# A nanobody against a phage repressor

A leucine near the end of a helix, flanked by a glutamate and a glycine, lay at the centre of the site on this target, a repressor protein from an unclassified Caudoviricetes phage.

Target: MGFKERFTQLRKELGLTQEQLAEKLGMGYTRTAISAWEVGRNEPSNSDTVKIAEFFGVSTDYLLGKTDIRNIEDEFKTIYSKEIEGLTEEEIKEALEFYKVIKNRRKKEK

Starting nanobody: QVQLVESGGGLVQPGRSLRLSCAASGYISSNSIMAWYRQAPGKQRELVASINGVDITNYADSVKGRFTISRDNGKNTVYLQMNSLKPEDTAVYYCNVPDLDYWGQGTQVTVSS

Modelled complex:
């Protein structure tokens, strides 16, 4: 699954038309540009990809098809769902921040 | 196995307000989308409002300016503040997590004079 499929899915999950999405993304975005991305006629720029990822709350890697996991929180939840059962929301947030630190440390060592 | 439980429905007169709540019984990612749908008798289920993990919202045209979706600090509870209620708002209101296809059992809202 690549950008066009994931972009379309994210728009539809929020219930937005292409026109509504263009309006919410703001200046420089038109329904025509969004339509062209969804059918695969055009590719988004790197800056568009970052803005779209931020708008939908997903990673750029997810949006570009490099992973099936939308963000680091979903990764954490998938791996440790049983271990966080019974924890308070504050405890889960602390564990997630710890996980983010460990993941960043591993990237630096490579 | 996340369960969604709606509450806050009831019978009210036109022009009044109601606040619906939907609580998840398990962990929901702060990045998950949560939404309200409604279904009137003999009609198809329709989106009322949705909110994503970075607080981008969407509303059906019929409720814009009257309804407000919000989500609590923990992201496990979503609310629908319904102001200036009209008889055409009468429906069963369902909570939904679209990317996981989770649905609540629904809560009845009846607006009648």
């Amino acid at each position: 699954m690549g950008f066009k499929e994931r972009f379309t899915q994210l728009r539809k999950e929020l219930g937005l038309t292409q026109e509504q999405l263009a309006e919410k993304l703001g200046m420089g975005y038109t329904r025509t540009a969004i339509s062209a991305w969804e059918v695969g006629r055009n590719e988004p720029s790197n800056s568009d990809t970052v803005k779209i990822a931020e708008f939908f709350g997903v990673s750029t890697d997810y949006l570009l098809g490099k992973t099936d996991i939308r963000n680091i929180e979903d990764e954490f939840k998938t791996i440790y769902s049983k271990e966080i059962e019974g924890l308070t929301e504050e405890e889960i947030k602390e564990a997630l921040e710890f996980y983010k630190v460990i993941k960043n440390r591993r990237k630096k060592e490579k | 196995q996340v369960q969604l439980v709606e509450s806050g429905g009831g019978l009210v007169q036109p022009g009044r307000s109601l606040r619906l709540s939907c609580a998840a019984s398990g962990y929901i990612s702060s990045n998950s989308i949560m939404a309200w749908y409604r279904q009137a008798p003999g009609k198809q289920r329709e989106l009322v409002a949705s909110i994503n993990g970075v607080d981008i919202t969407n509303y059906a045209d019929s409720v814009k300016g009257r309804f407000t979706i919000s989500r609590d600090n923990g992201k496990n509870t979503v609310y629908l503040q319904m102001n200036s209620l009209k008889p055409e708002d009468t429906a069963v209101y369902y909570c939904n997590v679209p990317d996981l296809d989770y649905w609540g059992q629904g809560t009845q809202v009846t607006v009648s004079s």

Every structure and verdict here came from computer prediction, and none from a laboratory measurement. Numbering runs sequentially along each chain, without an antibody scheme.

The central leucine was the target's L14. The nanobody's CDR2 loop covered it and neighbouring F55, CDR1 stretched from the target's E13 to E73 and beyond, and CDR3 reached E13 and R70. Each mutant was built on the current lead, initially the starting nanobody, and compared with it.

## 1. N52D

With N52D, predicted affinity fell sharply. In CDR2, N52 had hydrogen-bonded to the target's F55 backbone, whereas the mutant could not be placed reliably. Aspartate has almost the same shape, so its charge was probably unwelcome beside the target's hydrophobic side chains.

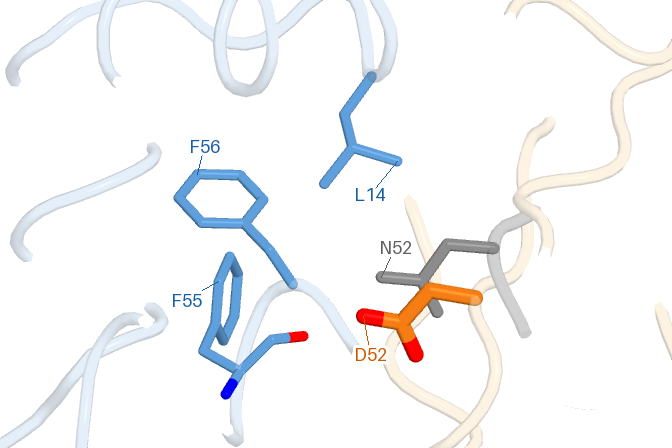
N52D near the target's L14, F55 and F56, with the old side chain gray, the new one orange and target residues blue. These views use one predicted model apiece and draw its polar contacts as dashes; some don't hold up in repeat predictions, and the text doesn't count them.

## 2. I33V and S50R

Together, I33V and S50R were predicted to be severely damaging. I33 in CDR1 had rested against the target's E13 and L14, while S50 in CDR2 touched L14 and hydrogen-bonded to its backbone. No dependable complex emerged. Valine may have left a gap, or arginine may have crowded the site.

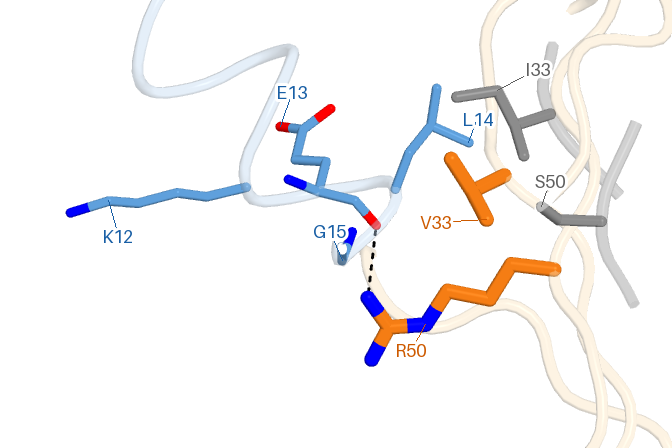
I33V and S50R beside the target's K12, E13, L14 and G15.

## 3. V54G and D55G

The CDR2 substitutions V54G and D55G lowered predicted affinity steeply. V54 had only grazed the target's E54, F55 and G57, and D55 had no consistent partner, yet the mutant's placement became uncertain. Contacts did not explain this; adjacent glycines may have loosened the loop.

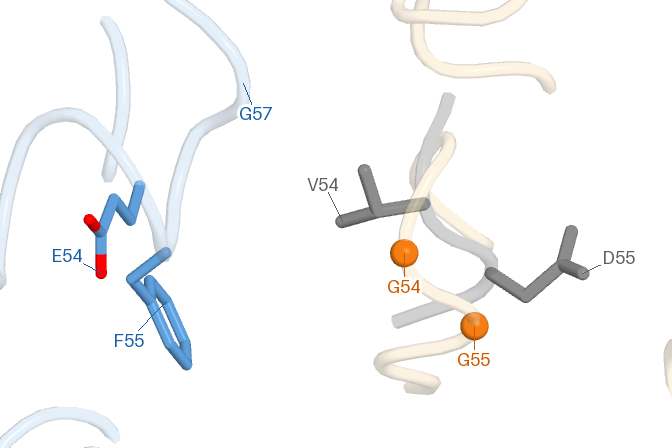
V54G and D55G near the target's E54, F55 and G57.

## 4. I56M

Predicted affinity fell with I56M. This CDR2 isoleucine had lain against both L14 and F55 of the target. Methionine kept only F55, and the nanobody's Y27 also lost the target's I84. A branched side chain apparently filled the space better.

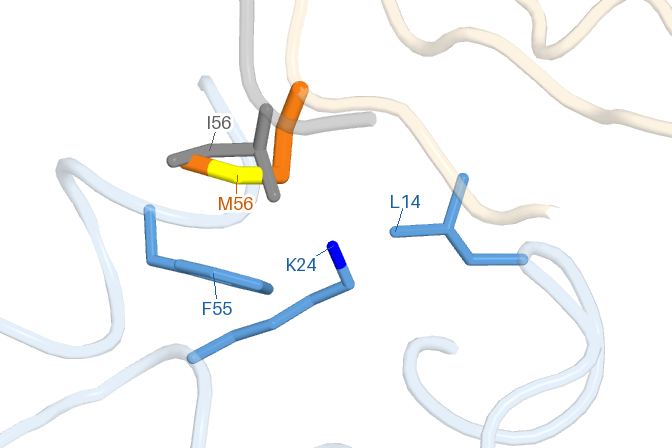
I56M among the target's L14, K24 and F55.

## 5. S29E and I33M

Pairing S29E with I33M in CDR1 was predicted to be highly damaging. S29 had hydrogen-bonded to the target's D74, and I33 had covered E13 and L14; the mutant found no convincing position. Glutamate could have repelled D74, but methionine might equally have fitted poorly.

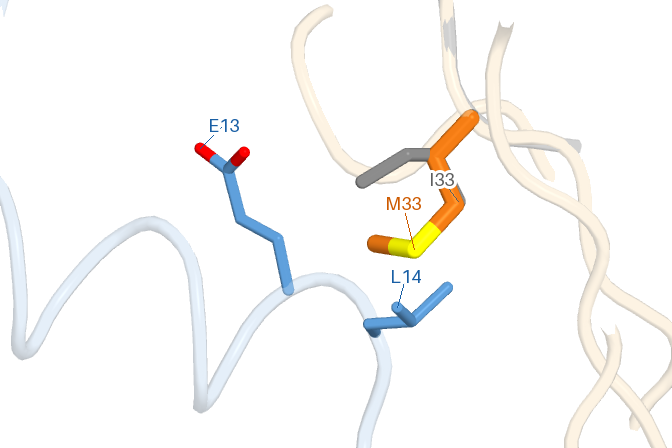
I33M, overlaid on the earlier design's pose, by the target's E13 and L14.

## 6. S50D and D99I

A large fall in predicted affinity followed S50D with D99I, and the binding mode became uncertain. The first replaced the serine bonded to the target's L14 backbone with an acid. The second removed a CDR3 salt bridge to the target's R70, along with a like-charge encounter with E13. Either could have been responsible.

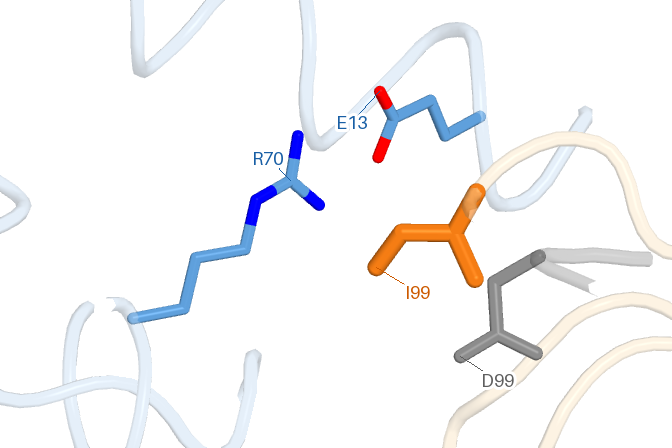
D99I near the target's E13 and R70.

## 7. S30Y and I51F

S30Y with I51F was predicted to be damaging. S30 had hydrogen-bonded to the target's E73 through both backbone and side chain, but tyrosine held no lasting contact. Position 51 in CDR2 merely brushed the target's L14 before and after.

The nanobody also moved. It gained contacts with the target's G57, L14 and K24, while its Y27 left I84 and I92 and its N31 lost a hydrogen bond to N71. The added bulk may have displaced CDR1.

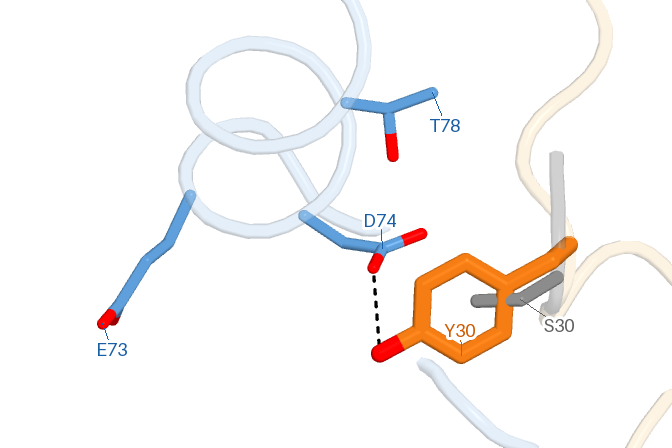
S30Y near the target's E73, D74 and T78.

## 8. I33L and S50D

Combining I33L and S50D sent predicted affinity far down. Both original residues had touched the target's L14, and the mutant yielded no trustworthy arrangement. Leucine's different branching or aspartate's charge could have spoiled that close fit.

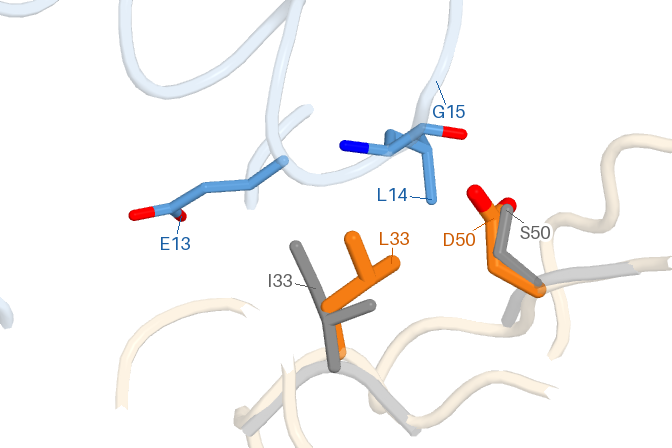
I33L and S50D, overlaid on the earlier design's pose, by the target's E13, L14 and G15.

## 9. V54R and N58Y

Predicted affinity dropped with V54R and N58Y, and the complex could not be modelled with certainty. V54 had been peripheral, but N58 in CDR2 had hydrogen-bonded to the target's backbone at L14 and G15 and leaned on L16. Losing that amide was a plausible cause, although arginine's share remained unknown.

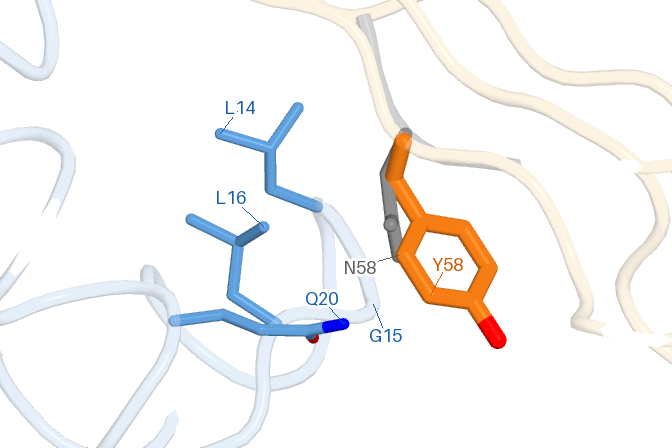
N58Y beside the target's L14, G15, L16 and Q20.

## 10. N58E

N58E alone was predicted to be severely damaging, leaving no reliable binding mode. Glutamate is longer than asparagine and cannot donate hydrogen bonds through its charged side chain. The target's backbone at L14 and G15 seemed to favor a compact, neutral donor.

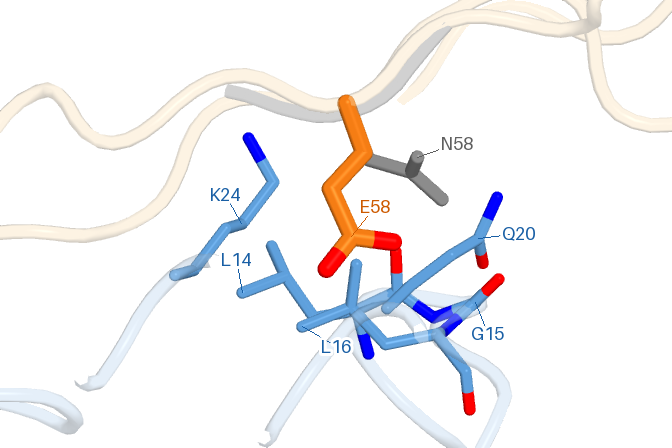
N58E, overlaid on the earlier design's pose, near the target's L14, G15, L16 and K24.

## 11. N52L and D99E

With N52L and D99E, predicted affinity rose, and this mutant became the current lead. Leucine traded the hydrogen bond to the target's F55 backbone for hydrophobic contact with L14, F55 and F56. Glutamate kept the R70 salt bridge and also lay against that arginine, its nearby like charge now being D74 instead of E13.

In CDR1, S29 exchanged its bond to the target's D74 for contact with E73, and N31 moved from N71 to G57. Either substitution could have supplied the gain.

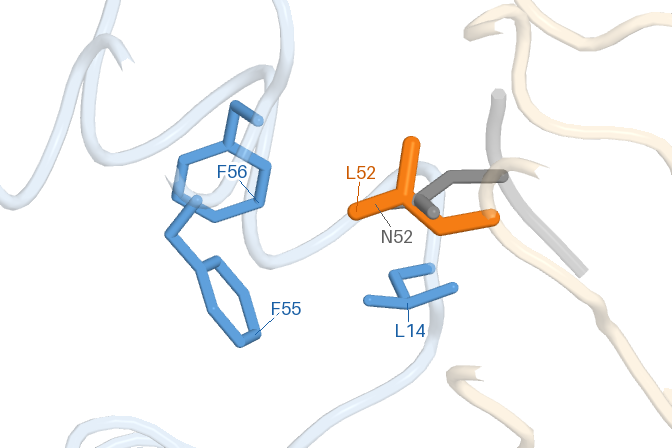
N52L among the target's L14, F55 and F56.

## 12. L100F

L100F was predicted to be advantageous and joined the current lead. This CDR3 leucine had no regular target partner, and phenylalanine only skimmed the target's D74. So faint a contact hardly explained the improvement.

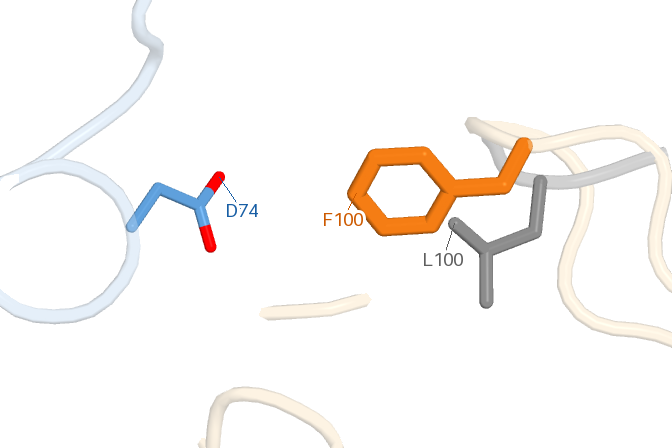
L100F near the target's D74.

## 13. I33M

On its own, I33M cut predicted affinity drastically. Isoleucine had fitted against the target's E13 and L14, while methionine gave no credible complex. Hydrophobicity alone seemed insufficient: valine and leucine had also fared badly, though only alongside other substitutions, suggesting that isoleucine's shape mattered.

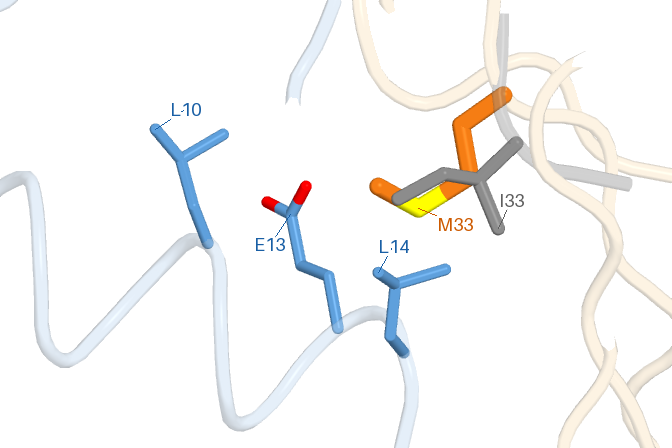
I33M beside the target's L10, E13 and L14.

## 14. L52N and F100Y

Predicted affinity declined with L52N and F100Y. Asparagine recovered its bond to the target's F55 backbone but gave up leucine's contacts with L14, F55 and F56. Y100 no longer reached the target's D74, and the nanobody's N31 lost G57. This was consistent with a hydrophobic preference at 52, although tyrosine may have contributed.

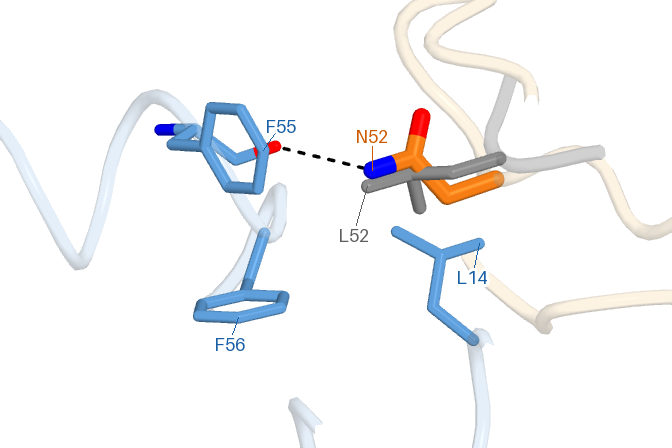
L52N among the target's L14, F55 and F56.

## 15. E99P and F100G

The CDR3 pair E99P and F100G was predicted to be very damaging. Proline still touched the target's R70 but could form no salt bridge, and glycine lost the faint contact with D74. The missing charge, the missing ring or an altered loop shape could each have mattered.

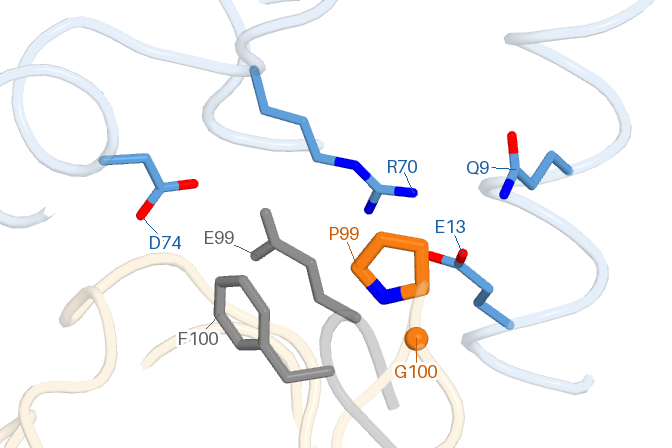
E99P and F100G near the target's Q9, E13, R70 and D74.

## 16. L52Y and F100W

L52Y with F100W brought a steep fall in predicted affinity. Tyrosine kept contact with the target's L14 and F56 and hydrogen-bonded to the backbone of F55, F56 and G57. Tryptophan, instead of brushing D74, met E75 and T78.

However, the nanobody sat differently. Its Y27 and S29 bonded to the target's D74, while Y27 lost its hydrogen bonds to E73 and K77 and its contact with I92. The larger rings may have gained their contacts at the expense of the overall fit.

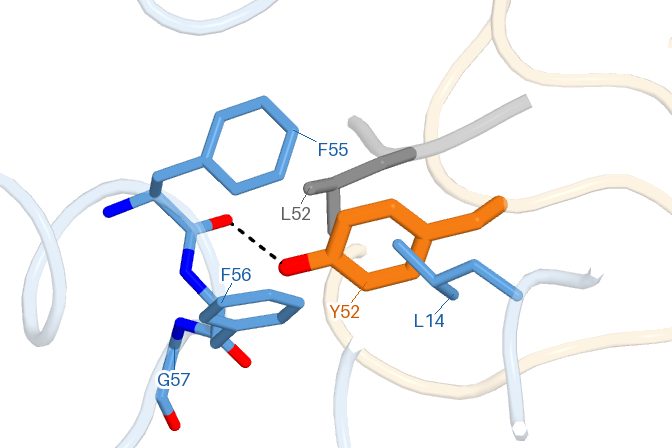
L52Y beside the target's L14, F55, F56 and G57.

## 17. S30V and P98A

S30V and P98A together were predicted to be strongly damaging, with no well-defined complex. Valine lacked the hydroxyl that S30 had offered the target's E73, and alanine removed the CDR3 proline ring that had rested on E13. Their separate costs were unknown.

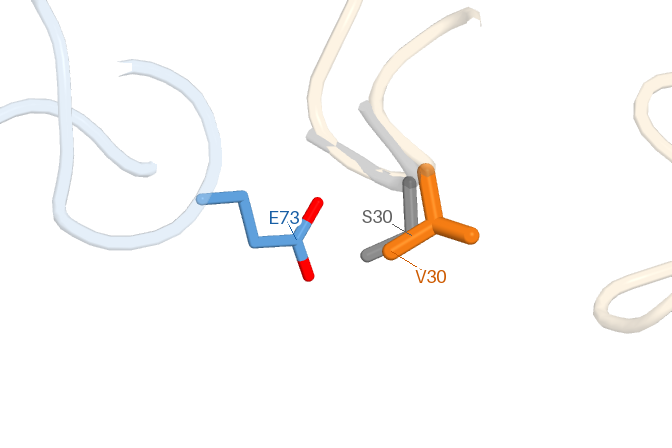
S30V, overlaid on the earlier design's pose, next to the target's E73.

## 18. N31L and V54N

Predicted affinity rose with N31L and V54N, and both were kept. In CDR1, N31 had touched only the target's G57; leucine also reached N71 and E73, while the nanobody's S29 lost some packing against E73. Position 54 had no persistent contact either way. Leucine's broader coverage was the likelier explanation, though it was not tested alone.

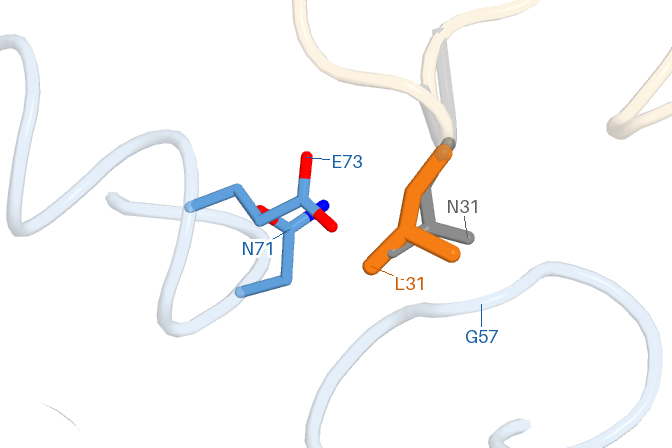
N31L among the target's G57, N71 and E73.

## What the predictions favored

This last mutant was the best overall. It carried N31L, N52L, V54N, D99E and L100F, with a confidently modelled interface and predicted affinity far above the start.

Final nanobody: QVQLVESGGGLVQPGRSLRLSCAASGYISSLSIMAWYRQAPGKQRELVASILGNDITNYADSVKGRFTISRDNGKNTVYLQMNSLKPEDTAVYYCNVPEFDYWGQGTQVTVSS

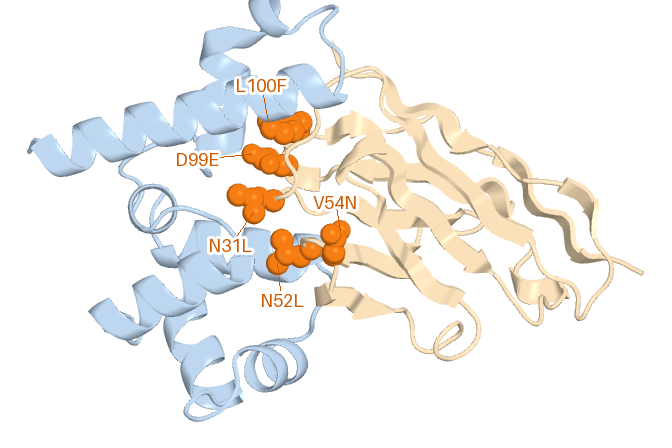
The final complex, with the target pale blue, the nanobody pale orange and side chains that differ from the start as orange spheres.

Around the target's L14, F55 and F56, the predictions favored branched hydrophobic side chains: the nanobody's I33, L52 and I56. The target's backbone at L14 and G15 suited small, neutral hydrogen-bonding partners, supplied by S50 and N58.

Farther along, the target's E73 took hydrogen bonds from the nanobody's Y27, S29 and S30, with L31 alongside and Y27 extending to K77 and I92. In CDR3, the favored design placed P98 against the target's E13, an acid at 99 against R70, and phenylalanine at 100.

The clearest things to avoid were acids at 52 or 58 and methionine at 33 or 56. Paired substitutions also cautioned against charge at 50, replacing S30, glycines at 54 and 55, and oversized rings that moved the nanobody out of position.